# A minibinder against the excinuclease ABC C subunit domain protein

An arginine, long, flexible and positively charged, sits on a helix at the site studied here. The target is a bacterial excinuclease ABC C subunit domain protein, and the binder is a helical miniprotein of 94 residues. However plausible they look, all structures and binding effects below are computed, not measured.

Target sequence: MQWVVYILKCADNSLYTGITNDLDARITAHSAGLGAKYTKGRGPFVLVYHETCQDRSHASQREYAIKALSRDVKLALCAGYKG

Starting binder: SMEEKIKKAINKVKKAYKAGSPEFAKHLQNLLALFVAQKGVDALIAAAKRDPKTKKGLKILYNDLKKAEKKEKDKENKFLIRAVMMFLKDAIAQ

Co-folded model of the target and the binder:
């Protein structure tokens, strides 16, 4: 399975960044309240960004960098995303 | 070019650091956004390989950011500084 970094838009319009090697299963887990402490109770979720990474280490580095970005810069990243 | 965009963004961060500018975090955000962009890290590495002055400038910026990180009280800005340092460290090591 291919590692990805992704961003979810929560129901309260907050943005959550994560990594996974199975994006569909991960989104399903978030929607069931089993994804992460931050996302619990914040559904429904919309996938607004993802990108493939060559392995888990690269996905983690990109996750760390994206989490450091301000909301406005994250939104600009998502606006360039074409799924 | 992405290389030129990154060089300009690095210079803005360096100038803002020296001046104690309130725009420091904004310029750091813009620089990190370029690193996250497709091929951003590759352009940084290519610039460092092509120009030894660029590589020296990255080392200087890294050390300045290390000082800035220690002084920074805002945890979001501290995190931002660390993220930029991670990319600089990797590019310098190439």
């Amino acid at each position: 399975m291919q590692w990805v970094v992704y961003i979810l838009k929560c129901a309260d319009n907050s943005l959550y960044t994560g990594i996974t090697n199975d994006l569909d299963a991960r989104i399903t887990a978030h929607s069931a309240g089993l994804g992460a402490k931050y996302t619990k109770g914040r559904g429904p979720f919309v996938l607004v960004y993802h990108e493939t990474c060559q392995d888990r280490s690269h996905a983690s580095q990109r996750e760390y960098a994206i989490k450091a970005l301000s909301r406005d810069v994250k939104l600009a990243l998502c606006a360039g995303y074409k799924g | 070019s992405m290389e030129e965009k990154i060089k300009k963004a690095i210079n803005k961060v360096k100038k803002a650091y020296k001046a104690g500018s309130p725009e420091f975090a904004k310029h750091l955000q813009n620089l990190l956004a370029l690193f996250v962009a497709q091929k951003g890290v590759d352009a940084l590495i290519a610039a460092a390989k092509r120009d030894p002055k660029t590589k020296k400038g990255l080392k200087i910026l890294y050390n300045d950011l290390k000082k800035a990180e220690k002084k920074e009280k805002d945890k979001e800005n501290k995190f931002l500084i660390r993220a930029v340092m991670m990319f600089l460290k990797d590019a310098i090591a190439q």

The starting design has no reliably predicted binding mode. Every mutation is in the binder, and each mutant is built from and compared with the best design so far.

## Binder helices 2, 3 and 5

For the Arg50Asn/Asp51Gly/Met86Lys mutant, predicted binding deteriorates. The mutations lie in helix 3, a loop and helix 5, respectively. Neither design docks convincingly, so contacts cannot explain the decline.

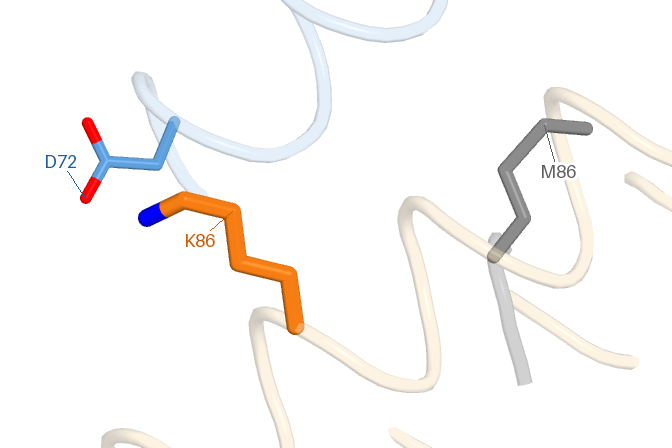
Met86Lys near target Asp72, with the old binder laid onto the new pose, the old side chain gray, the new one orange and the target residue blue. Here and below, any dashes link polar atoms that lie close in one sampled model; the discussion ignores those that don't recur across predictions.

Here is the prediction for Gln29Met/Val36Leu/Leu80Val: binding is down. Helix 2 loses an amide and gains hydrophobic bulk, while a helix 5 side chain shrinks. Again there is no dependable interface to inspect, and the starting design stays.

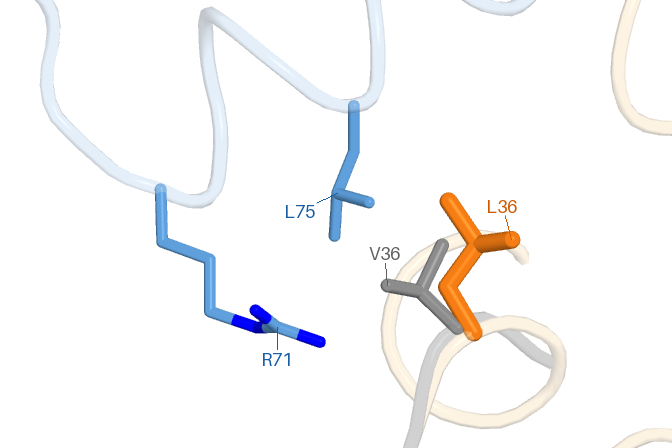
Val36Leu near target Arg71 and Leu75, with the old binder laid onto the new pose.

The binder is altered by Val41Tyr, and its predicted grip tightens greatly. A defined complex appears, in which Tyr41 on helix 3 hydrogen-bonds to target His58 and rests against both that histidine and target Arg62. Tyrosine offers a broad ring and a hydroxyl, both absent from valine, which probably suit this polar pair. This becomes the best design so far.

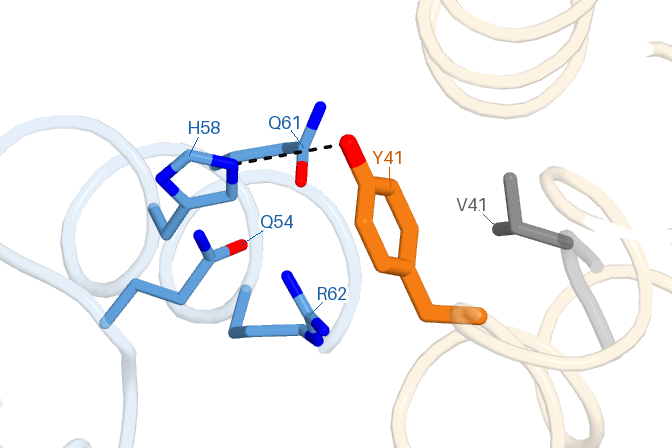
Val41Tyr with target Gln54, His58, Gln61 and Arg62.

## Around target Leu69 and Arg62

Per the model, Leu32Tyr/Tyr41Arg/Ala83Leu probably lowers affinity sharply. Beforehand, binder Leu32 lies against target Ala65 and Leu69, and binder Ala83 against target Tyr64. The mutant has no trustworthy placement. Crowding at either position or loss of the Tyr41 ring could be responsible.

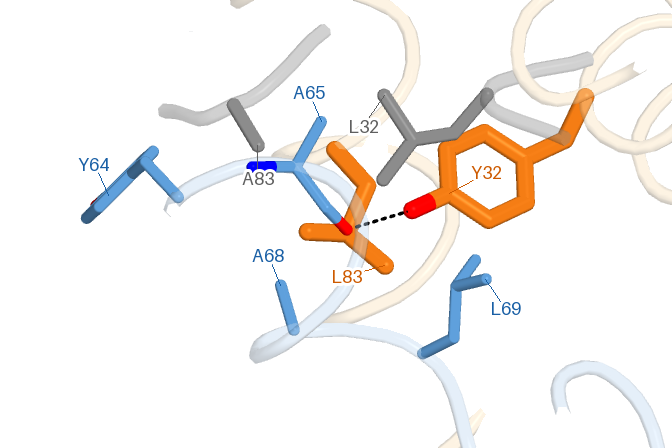
Leu32Tyr and Ala83Leu with target Tyr64, Ala65, Ala68 and Leu69.

When Ala33Glu is modeled, the complex is strongly destabilized. Ala33 on binder helix 2 only grazes target Leu69 and Val73, yet this single mutation leaves the docking uncertain. A longer, charged side chain probably fits poorly beside those hydrophobic residues.

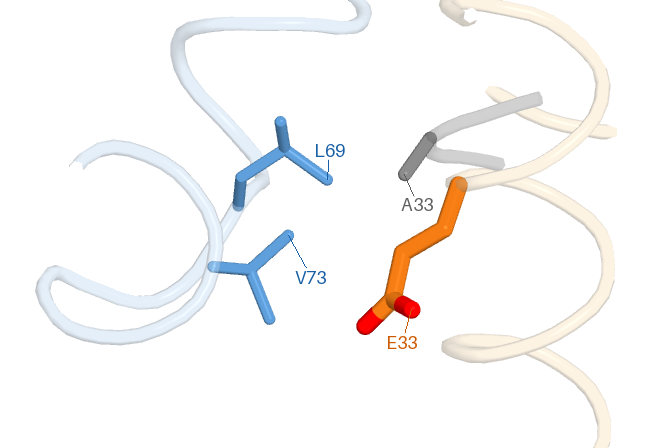
Ala33Glu with target Leu69 and Val73.

For Gln38Asn/Phe79Met/Leu80Tyr, computed binding deteriorates severely, and no clear binding mode survives. In the parent, binder Gln38 hydrogen-bonds to target Arg62 and meets target Glu51 through packing and a backbone hydrogen bond. Binder Phe79 covers target Tyr64, Lys67 and Ala68, the last also brushed by binder Leu80. A shorter amide, a missing ring or extra bulk at position 80 could each hurt.

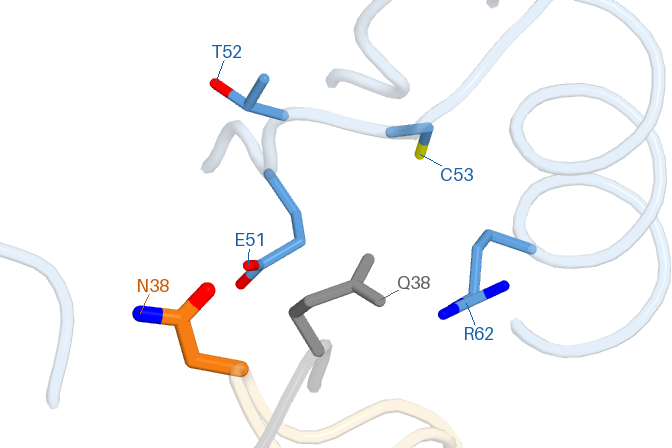
Gln38Asn, laid onto the earlier pose, with target Glu51, Thr52, Cys53 and Arg62.

The model's call for Ala33Thr/Tyr41Arg/Asp90Gly is that binding is far down. The mutant, which cannot be placed reliably, lacks the side chains that hydrogen-bond to target His58 and Gln61, and has a larger one beside target Leu69. The new arginine may also repel target Arg62, though it is never tested alone.

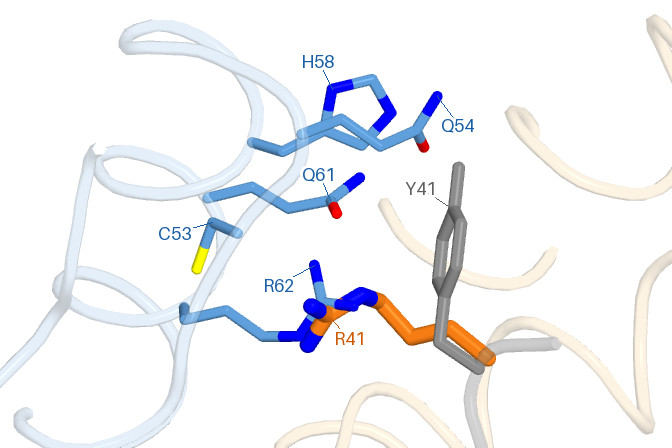
Tyr41Arg, laid onto the earlier pose, with target Cys53, Gln54, His58, Gln61 and Arg62.

With Leu32Ile/Gln38His/Leu80Ile, the binder's modeled grip loosens greatly and its position becomes uncertain. Isoleucine branches closer to the backbone than leucine, which may spoil the fit near target Ala65, Ala68 and Leu69. Histidine may also fail to reproduce glutamine's bond to target Arg62.

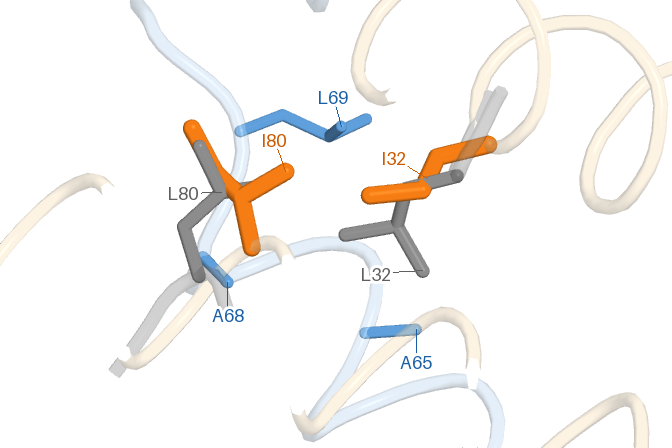
Leu32Ile and Leu80Ile with target Ala65, Ala68 and Leu69.

According to the model, Phe35Val probably lowers affinity. Binder Phe35 in helix 2 has a backbone hydrogen bond with target Arg62, whereas valine makes no lasting contact. Binder Val36 shifts from target Tyr49 to Arg62 and Ala65, binder Tyr41 loses its bond to target His58, and binder Phe87 leaves target Arg62. The ring may therefore act indirectly, by positioning other residues.

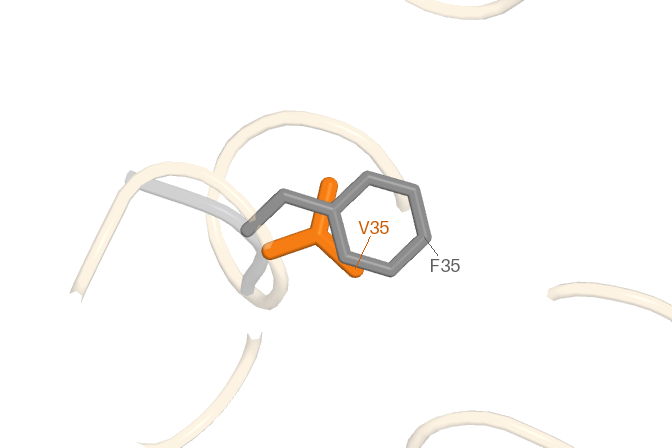
Phe35Val, with no target residue close enough to draw.

When Leu32Asp/Ala33Thr/Ala37Arg is modeled, the complex is heavily destabilized and loses its defined arrangement. A carboxylate replacing leucine against target Ala65 and Leu69 is a plausible cause. However, position 33 also grows, as does loop position 37 beside target Tyr49 and Glu51, so the effects cannot be separated.

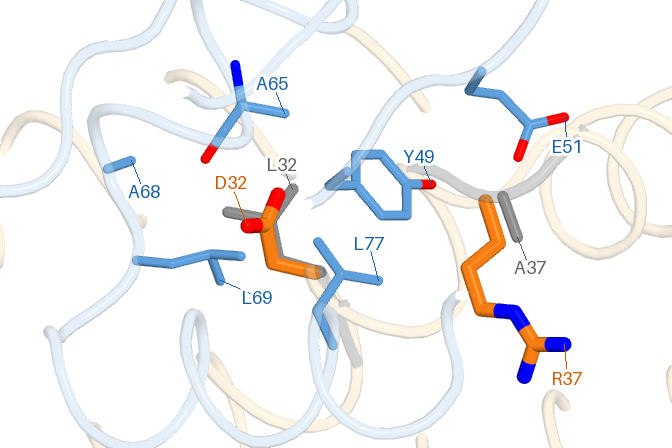
Ala37Arg and Leu32Asp, laid onto the earlier pose, with target Tyr49, Glu51, Ala65, Ala68, Leu69 and Leu77.

## Target Gln61 and the nearby strand

For the Met86Ser mutant, predicted binding persists about unchanged. On binder helix 5, methionine's packing against target Gln61 and Tyr64 gives way to a serine hydrogen bond with that glutamine. The trade appears even, and Met86 is retained.

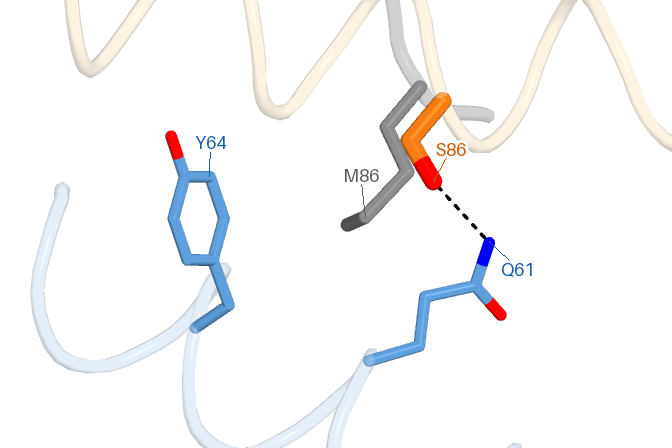
Met86Ser with target Gln61 and Tyr64.

Here is the prediction for Ala37Thr/Leu80Ala/Asp90Glu: binding is far up. Binder Thr37 keeps light contact with target Tyr49 and Glu51 and now also skims target Arg62 and Leu77. Position 80 still grazes target Ala68, and position 90 still hydrogen-bonds to target Gln61. Binder Leu32 moves from target Ala65 to Ala68, binder Val36 trades target Tyr49 for Ala65, and binder Phe35 loses its backbone bond.

Glutamate's longer reach or a reseated helix 2 may help, but no single mutation can take the credit. All three join Tyr41 in the best design so far.

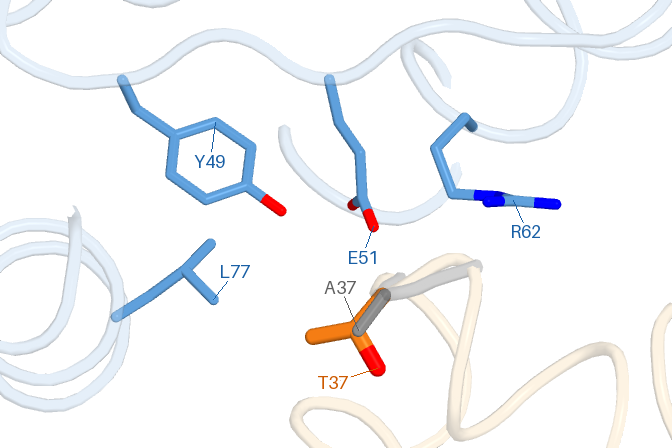
Ala37Thr with target Tyr49, Glu51, Arg62 and Leu77.

## The surface from target Tyr64 to Leu77

Per the model, Phe79Val/Ala83Ser/Phe87Leu probably cuts affinity steeply. Binder position 79 loses target Lys67, and position 87 loses target Ala65, which the new serine picks up. Binder Gln38 also stops packing against target Glu51. The smaller side chains likely cover the target helix less fully than the rings do.

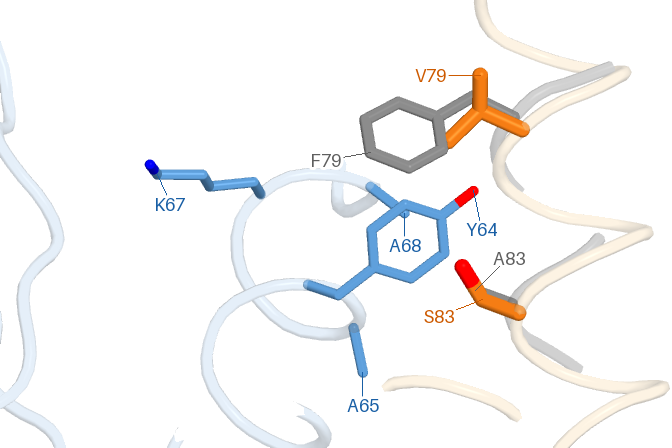
Phe79Val and Ala83Ser with target Tyr64, Ala65, Lys67 and Ala68.

The binder is altered by Ala33Gly/Val36Leu/Glu90Gln, and its expected grip becomes much looser. Positions 33 and 90 keep their partners, while Leu36 meets target Leu69 instead of Leu77. Binder Ala83 gains target Ala65, but binder Gln38 lets go of target Glu51, and binder Tyr41 no longer rests on target His58. Leucine may displace the binder, although glycine's flexibility or the lost charge could also matter.

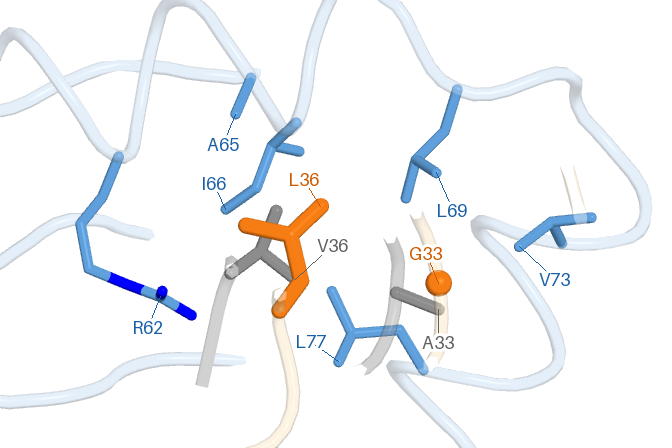
Val36Leu and Ala33Gly with target Arg62, Ala65, Ile66, Leu69, Val73 and Leu77.

When Asn30Thr/Leu32Ala/Ala80Pro is modeled, the complex is destabilized. Position 30 makes no persistent contact either way. Ala32 loses target Ala68 and only skims target Leu69, while proline may strain helix 5. Packing also disappears between binder Gln29 and target Ser70, and between binder Gln38 and target Glu51. New contacts from binder Ala83 and Glu90 to target Ala65 and His58, respectively, apparently do not compensate.

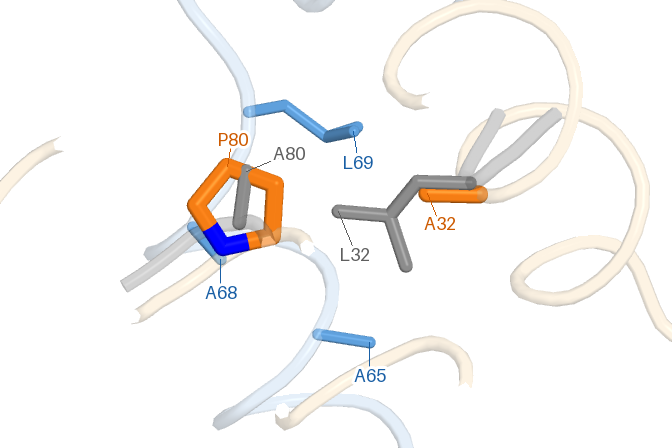
Leu32Ala and Ala80Pro with target Ala65, Ala68 and Leu69.

For Leu32Glu/Ala33Leu/Phe87Tyr, predicted binding deteriorates drastically, leaving no credible docking. Charge replaces the leucine on target Ala68 and Leu69, position 33 swells, and the ring against target Gln61 and Ala65 gains a hydroxyl. Any of these could disrupt close nonpolar packing.

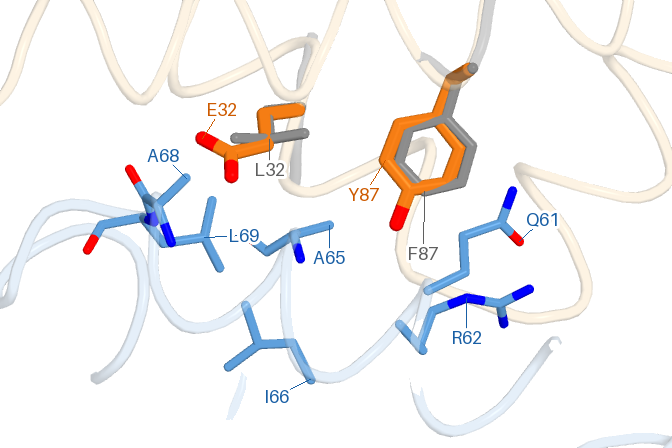
Phe87Tyr and Leu32Glu, laid onto the earlier pose, with target Gln61, Arg62, Ala65, Ile66, Ala68 and Leu69.

## The whole interface

The best design overall carries Ala37Thr/Val41Tyr/Leu80Ala/Asp90Glu. It has a confidently modeled interface and is predicted to bind far better than the start.

Final binder: SMEEKIKKAINKVKKAYKAGSPEFAKHLQNLLALFVTQKGYDALIAAAKRDPKTKKGLKILYNDLKKAEKKEKDKENKFAIRAVMMFLKEAIAQ

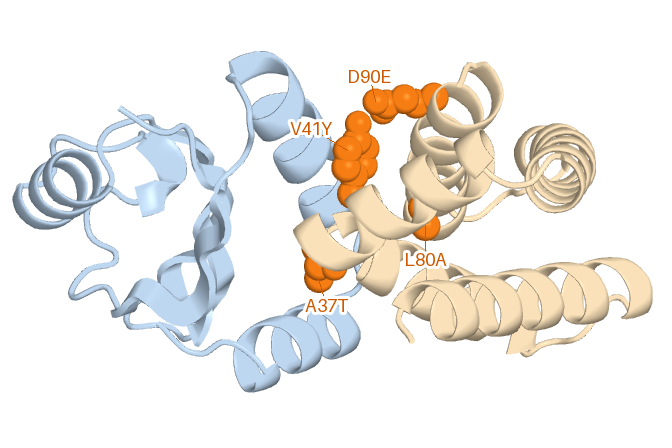
The final complex, with the target pale blue, the binder pale orange and side chains that differ from the start as orange spheres.

The predictions favor tyrosine at binder position 41, against target His58 and Arg62, the only gain traced to a single mutation. Around it they favor polar partners: binder Gln38 for target Glu51 and Arg62, and binder Glu90 for target Gln61. Binder Gln29 adds hydrogen bonds to the backbone of target Ala68 and Ser70.

The rest of the favored surface is largely hydrophobic, though the evidence comes mostly from combined mutations. Binder Leu32 meets target Ala68 and Leu69, and binder Val36 meets target Ala65, Ile66 and Leu77. Binder Phe79, Ala83 and Phe87 line the target helix from Gln61 to Ala68, while position 86 accepts methionine or serine.

The predictions argue against charge at binder positions 32 and 33, against replacing the small Ala33, and against trimming the rings at 35, 79 and 87. Even conservative swaps at 32, 36 and 38 appear only in mutants expected to bind more weakly.